The target was a DUF6879 domain-containing protein from Pseudonocardiaceae, and the sequence used may represent just one domain of it. The site was a largely helical surface with adjoining loops, where many acidic side chains lay among arginines and aromatic residues. The binder was an 80-residue helical minibinder.

Target sequence: MLEHLIGDAWSDALRDFQHSAWRWEAQGVYREPEEQEALRQFLAGDEPDLSFMRGWWATVETNVKAGKRYGRIRVLTEPLTDYLRFELSFTQHNIDAGEDIRVMTLDRARELDLPEQDFWLLDDELAAVMHFDENGFRYADAVTSPQDVERFREIRDRAWKDAVPFREYFASR

Starting binder: MAEVIELLEEFLAYLKREAEERGSVAAAYSYDQVLQYYKYVKREGATLEEVIFFFHHKLGEYVLGDELRRLVKEFLRRRS

Folding the sequences together gives this model.
């Protein structure tokens, strides 16, 4: 871990990748403040206002049209947390924008010895290891040494091989 | 608390003007995200440091993030 990605450095990393971005999403609950109103609406049985996602969906669509690729695994608790129920309710929009999203249960992730730490793997050359607290995302550590990045690629390959595509998972439910 | 709420309301108005009067696509996209954050802050509160974090770390992640960063810096400069 060589550098903190915070502020502009973090934002630039997520925009400046050239070819691919792959996300390991390992938490059962995220506490991003900008999501909380929609989450509250969802839990109340109301139609959540998903407008906070429009920027991300537009970003994915733009990058995919430019030939970049997005992959993501969402680790699921059993039973699903309230947060995961909310997140999964709009995951199809992320897929429609162009993300390749797969899922895996927490038990399976543990059987495969996969980490509990979230990260992005950017261009197979940078792992942004993400740190969260009770107020959501705080910063990432950039990992770029070839030896350390290879470990993240191996984690990605092991997880990706086992994970079930989102649509397949929900077709069996 | 009142100061943070007023800051967010002013920023929302600023983004709306940039989107409607100057055609900023970045402002139009970010308005909705800031509005959701504002609703949260009205109910739960936030410190000034948390709001500034949101402006610099969360709004900049998008493909239009360079323009959003410029809008945020211009807005904050006018208030300082």

Nothing here was measured at the bench: the structures and the outcomes were all computed. Each mutant was made from the running best, initially the starting binder, and compared with it.

## Mutant 1: Glu61→Asp

In the binder's third helix, Glu61 hydrogen-bonded to target Trp10 and rested against both Trp10 and Leu14. Shortening it to aspartate was predicted to be tolerated, with no clear change, so the starting binder remained the running best. Asp61 lay against target Gly55 instead, while binder Gln36 shifted from target Phe52 to Glu37. The new contacts may have roughly offset those lost.

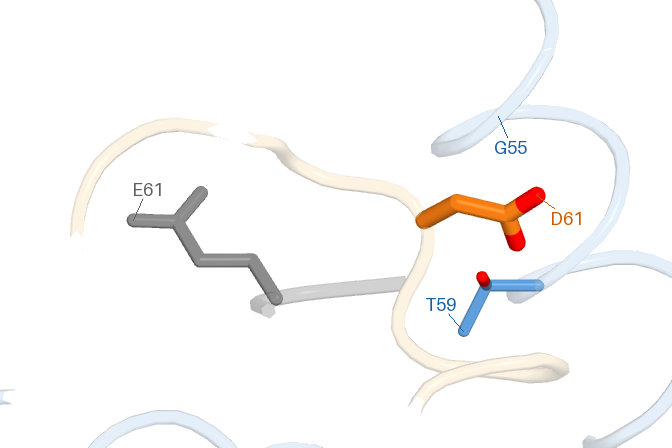
Glu61→Asp near target Gly55 and Thr59, with the old binder laid onto the new pose, the old side chain gray, the new one orange and target residues blue. The close-ups each come from a single predicted structure, whose polar contacts are dashed; only those that persist from model to model count as bonds in the text.

## Mutant 2: Gln36→Lys

Binder Gln36, in the second helix, formed a hydrogen bond with target Asp49 and touched Phe52. Lysine here was predicted to be damaging and was not kept. The mutant could not be placed reliably on the target, so its contacts offered no explanation. Possibly the long side chain fitted poorly, despite the acidic residues nearby.

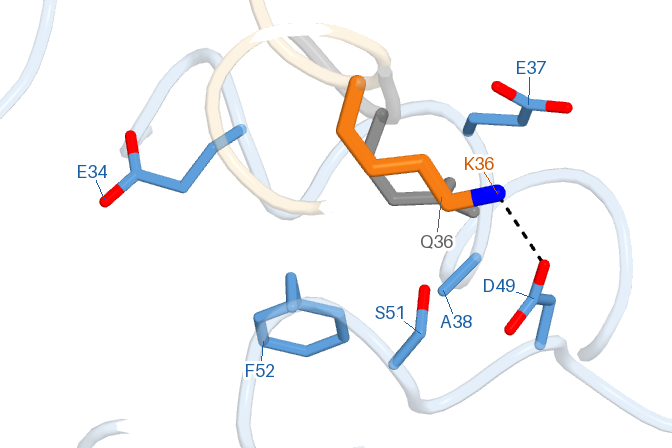
Gln36→Lys among target Glu34, Glu37, Asp49 and Phe52.

## Mutant 3: His57→Thr

This edit replaced a third-helix histidine that leaned on target Ile6 and Gly7 and hydrogen-bonded to the Gly7 backbone. Threonine was predicted to be highly advantageous, and the mutant became the running best. Thr57 preserved the hydrogen bond and now nestled against target Trp10 and Phe137. Its compact, branched side chain probably suited this aromatic patch while still offering a hydroxyl to the backbone.

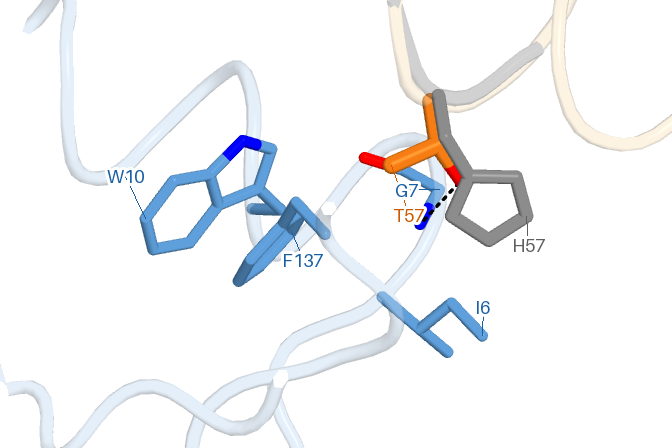
His57→Thr with target Ile6, Gly7, Trp10 and Phe137.

## Mutant 4: Tyr62→Asn

At the end of the binder's third helix, Tyr62 lay over target Gly55. The change to asparagine was predicted to be damaging, and tyrosine stayed. Asn62 only grazed target Arg15, Gly55 and Thr59. Glycine leaves a helix's backbone exposed, and a broad ring likely covered that surface better than a short amide could.

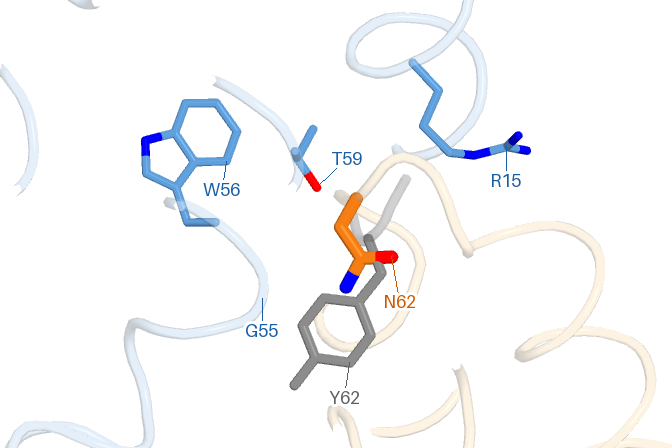
Tyr62→Asn beside target Arg15, Gly55, Trp56 and Thr59.

## Mutant 5: Tyr40→Ile

Isoleucine replaced Tyr40, which reached from the binder's second helix to Pro33 and Gln36 of the target. The predicted effect was severely damaging, so the edit was dropped. Ile40 touched target Gln36 and Glu37 but no longer Pro33. Aromatic rings stack well on proline, and hydrophobic character alone was apparently no substitute.

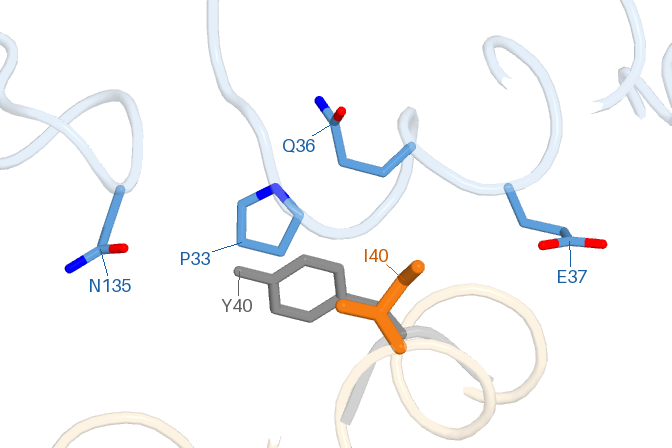
Tyr40→Ile with target Pro33, Gln36, Glu37 and Asn135.

## Mutant 6: Tyr37→Phe

One helical turn away, binder Tyr37 also rested on target Pro33. Phenylalanine removed only its hydroxyl. This was predicted to be strongly damaging, and the running best stood. The ring still met Pro33, although binder Gln33 lost its contact with target Glu34. These small differences did not explain so large an effect.

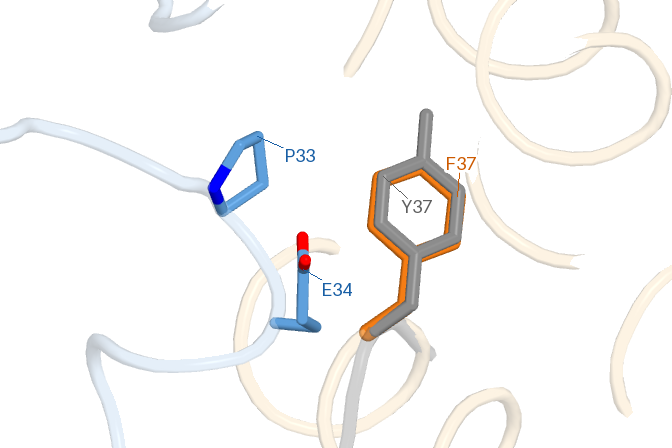
Tyr37→Phe next to target Pro33 and Glu34.

## Mutant 7: Lys73→Arg

Lys73, in the binder's fourth helix, had no persistent contact with the target in the running best. Arginine was predicted to be tolerated but essentially neutral, and it was not carried forward. Arg73 did form a salt bridge with target Asp8. An ion pair at the rim of an interface competes with water, which may be why it added so little.

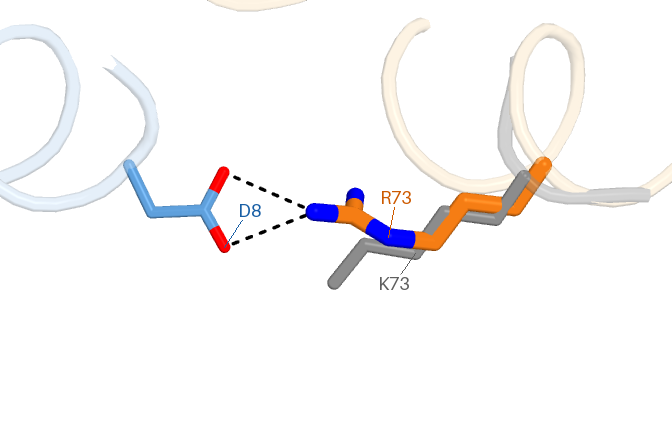
Lys73→Arg and target Asp8.

## Mutant 8: Asp32→Gly

From the second helix, binder Asp32 touched target Ser51 and formed a salt bridge with Arg54. Removing its side chain was predicted to be damaging, so aspartate was retained. Gly32 scarcely reached target Ser51 and Phe52, though binder Gln33 gained a hydrogen bond to target Glu34. The lost salt bridge and glycine's tendency to loosen helices probably outweighed that gain.

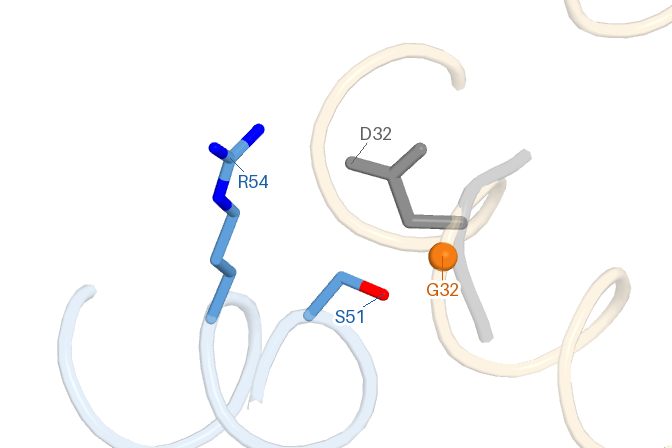
Asp32→Gly near target Ser51 and Arg54.

## Mutant 9: Tyr62→Asp

Binder Tyr62, still covering target Gly55, was this time changed to aspartate. The edit was predicted to be very damaging and was discarded. Like asparagine, Asp62 made only glancing contact with target Arg15, Gly55 and Thr59. Both results suggested a need for the ring, and a negative charge near a largely acidic site may have added to the cost.

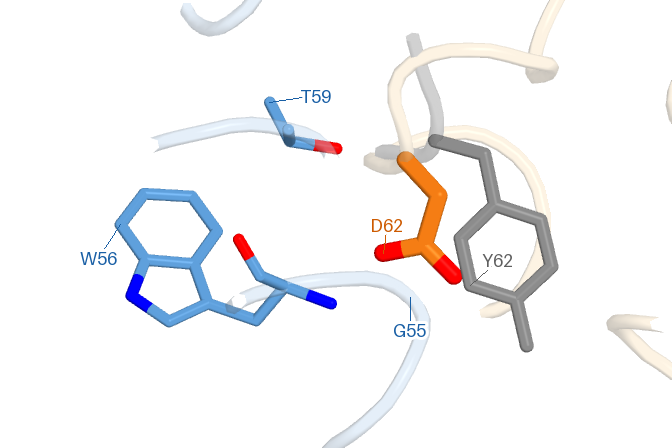
Tyr62→Asp with target Gly55, Trp56 and Thr59.

## Mutant 10: Tyr29→Glu

Early in the binder's second helix, Tyr29 sat against target Ala58. Glutamate in its place was predicted to be severely damaging, leaving the running best unchanged. No dependable bound arrangement emerged. One plausible reading was that a charged carboxylate made a poor partner for the alanine methyl group that the ring had covered.

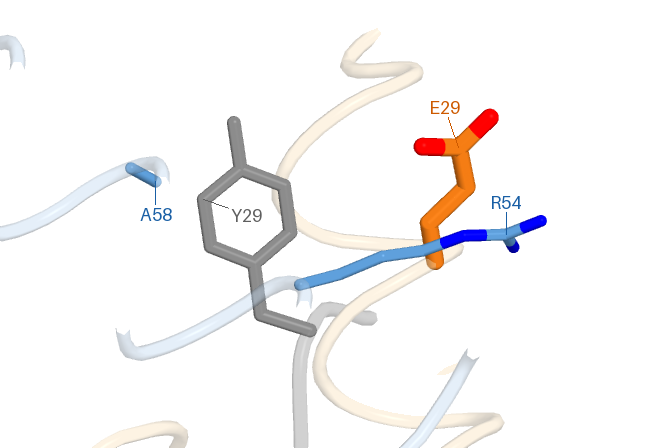
Tyr29→Glu near target Arg54 and Ala58, with the mutant laid onto the earlier design's pose.

## Mutant 11: Phe53→Asp

Phe53, in the binder's third helix, pressed against target Ile6 and Arg138. Exchanging it for aspartate had a heavily damaging predicted effect, and phenylalanine stayed. The mutant's position on the target was uncertain. Although aspartate can pair with arginine, it presumably could not replace a large nonpolar face against these side chains.

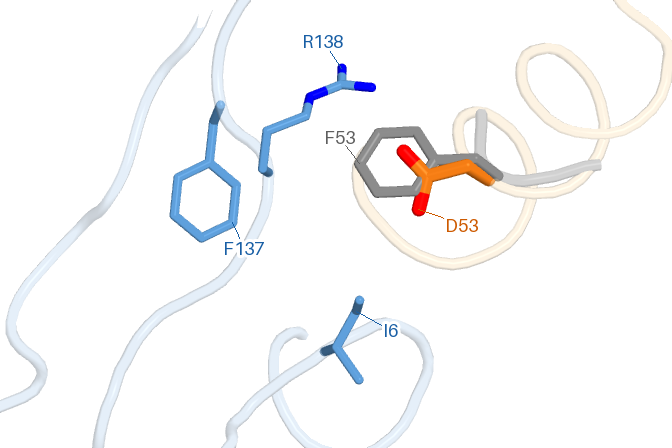
Phe53→Asp beside target Ile6, Phe137 and Arg138.

## Mutant 12: Arg69→Thr

Binder Arg69, in the fourth helix, lay along target Asp8 and formed salt bridges with Asp8 and Asp12, close to the like charge of target Arg15. Threonine was predicted to be damaging and was set aside.

Thr69 hydrogen-bonded to target Arg15. Elsewhere, binder Tyr62 traded its packing against target Gly55 for a backbone-to-backbone hydrogen bond with Trp56, and binder Val63 parted from target Thr59. Losing the salt bridges likely cost more than was gained by relieving the repulsion.

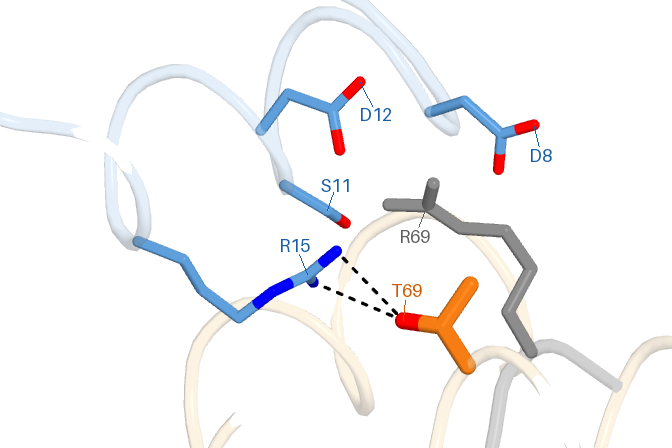
Arg69→Thr among target Asp8, Ser11, Asp12 and Arg15.

## Mutant 13: Gln36→Ala

This edit trimmed binder Gln36, which still touched target Phe52 and hydrogen-bonded to Asp49. Alanine was predicted to be advantageous, and it joined Thr57 in the running best. Ala36 gave up the hydrogen bond and sat against target Glu34. Together with the lysine result, this suggested that a small side chain fitted the space better than a long one. Alanine's preference for helices may also have helped.

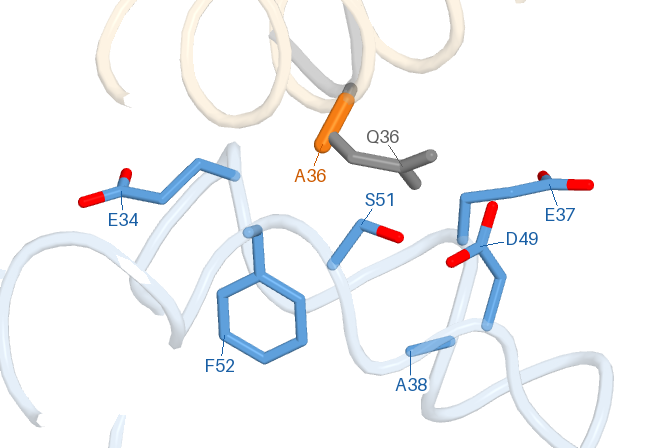
Gln36→Ala among target Glu34, Glu37, Asp49 and Phe52.

## Mutant 14: Gly65→Tyr

Gly65, in the loop between the binder's third and fourth helices, only brushed target Arg15. Introducing tyrosine was predicted to be strongly damaging, so glycine remained. The complex could not be modelled with confidence. There may have been no room for a ring, or the loop may have needed backbone angles that glycine adopts most easily.

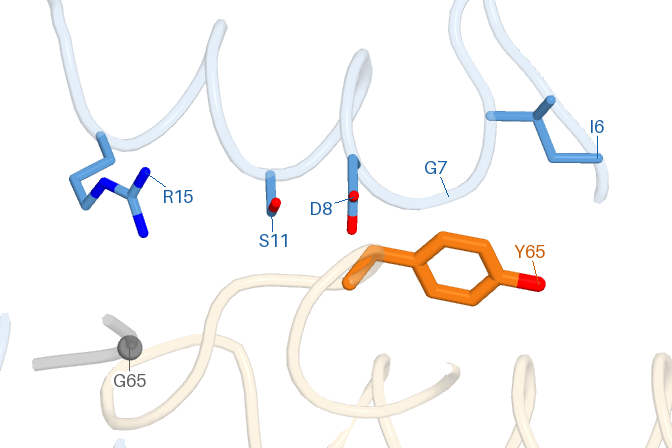
Gly65→Tyr near target Asp8, Ser11 and Arg15, with the mutant laid onto the earlier design's pose.

## Mutant 15: Gln33→Val

In the running best, Gln33 of the second helix made only faint contact with target Glu34 and Phe52. Valine was predicted to be advantageous, making this mutant the running best. Val33 settled against target Phe52, probably giving that ring a better nonpolar partner.

Other shifts may have mattered too. Binder Tyr62 gained packing and a hydrogen bond with target Glu34, while binder Glu61 came near that residue's like charge and binder Thr57 lost touch with target Trp10.

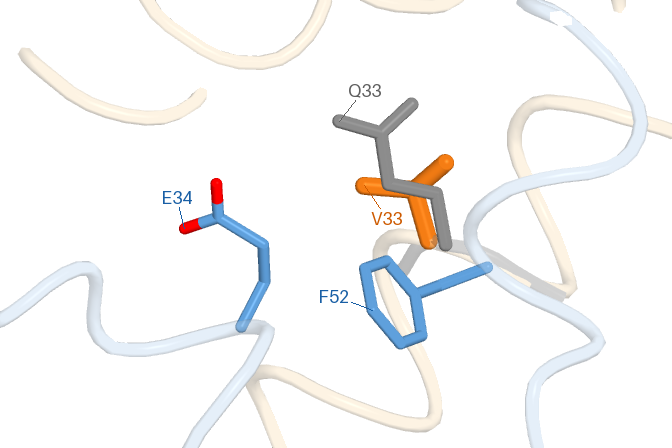
Gln33→Val with target Glu34 and Phe52.

## The resulting binder

The best design overall carried His57→Thr, Gln36→Ala and Gln33→Val. It was predicted to be far better than the starting binder, and its interface was modelled with confidence.

Final sequence: MAEVIELLEEFLAYLKREAEERGSVAAAYSYDVVLAYYKYVKREGATLEEVIFFFHTKLGEYVLGDELRRLVKEFLRRRS

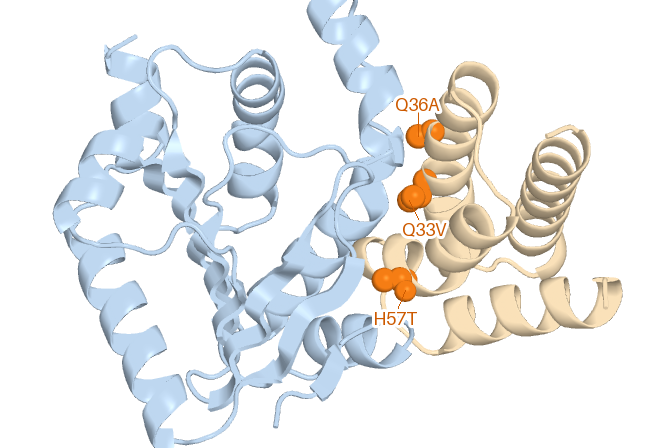
The whole final complex, with the target pale blue, the binder pale orange and the side chains that differ from the start shown as orange spheres.

## What the predictions favored

The predictions favored compact side chains at binder positions 57, 36 and 33. Threonine at 57 gave the largest gain, and in the final complex it hydrogen-bonded to the target's Gly7 backbone while touching Ile6 and Phe137. Around target Phe52, alanine at 36 and valine at 33 were preferred to glutamine.

Aromatic binder residues appeared to carry much of the remaining interface: Tyr29 at target Ala58, Tyr37 and Tyr40 at target Pro33, Phe53 at target Ile6 and Arg138, and Tyr62, which ended up against target Glu34 and Phe52. At 37, even phenylalanine fell well short of tyrosine. Complementary charges were favored at binder Asp32, facing target Arg54, and binder Arg69, facing target Asp8 and Asp12, while binder positions 61 and 73 accepted swaps that preserved charge.

The binder edits to avoid, by these predictions, were replacing interface rings with smaller polar, acidic or branched side chains, removing the salt bridges at 32 and 69, placing lysine at 36, and putting a bulky ring in place of the loop's Gly65.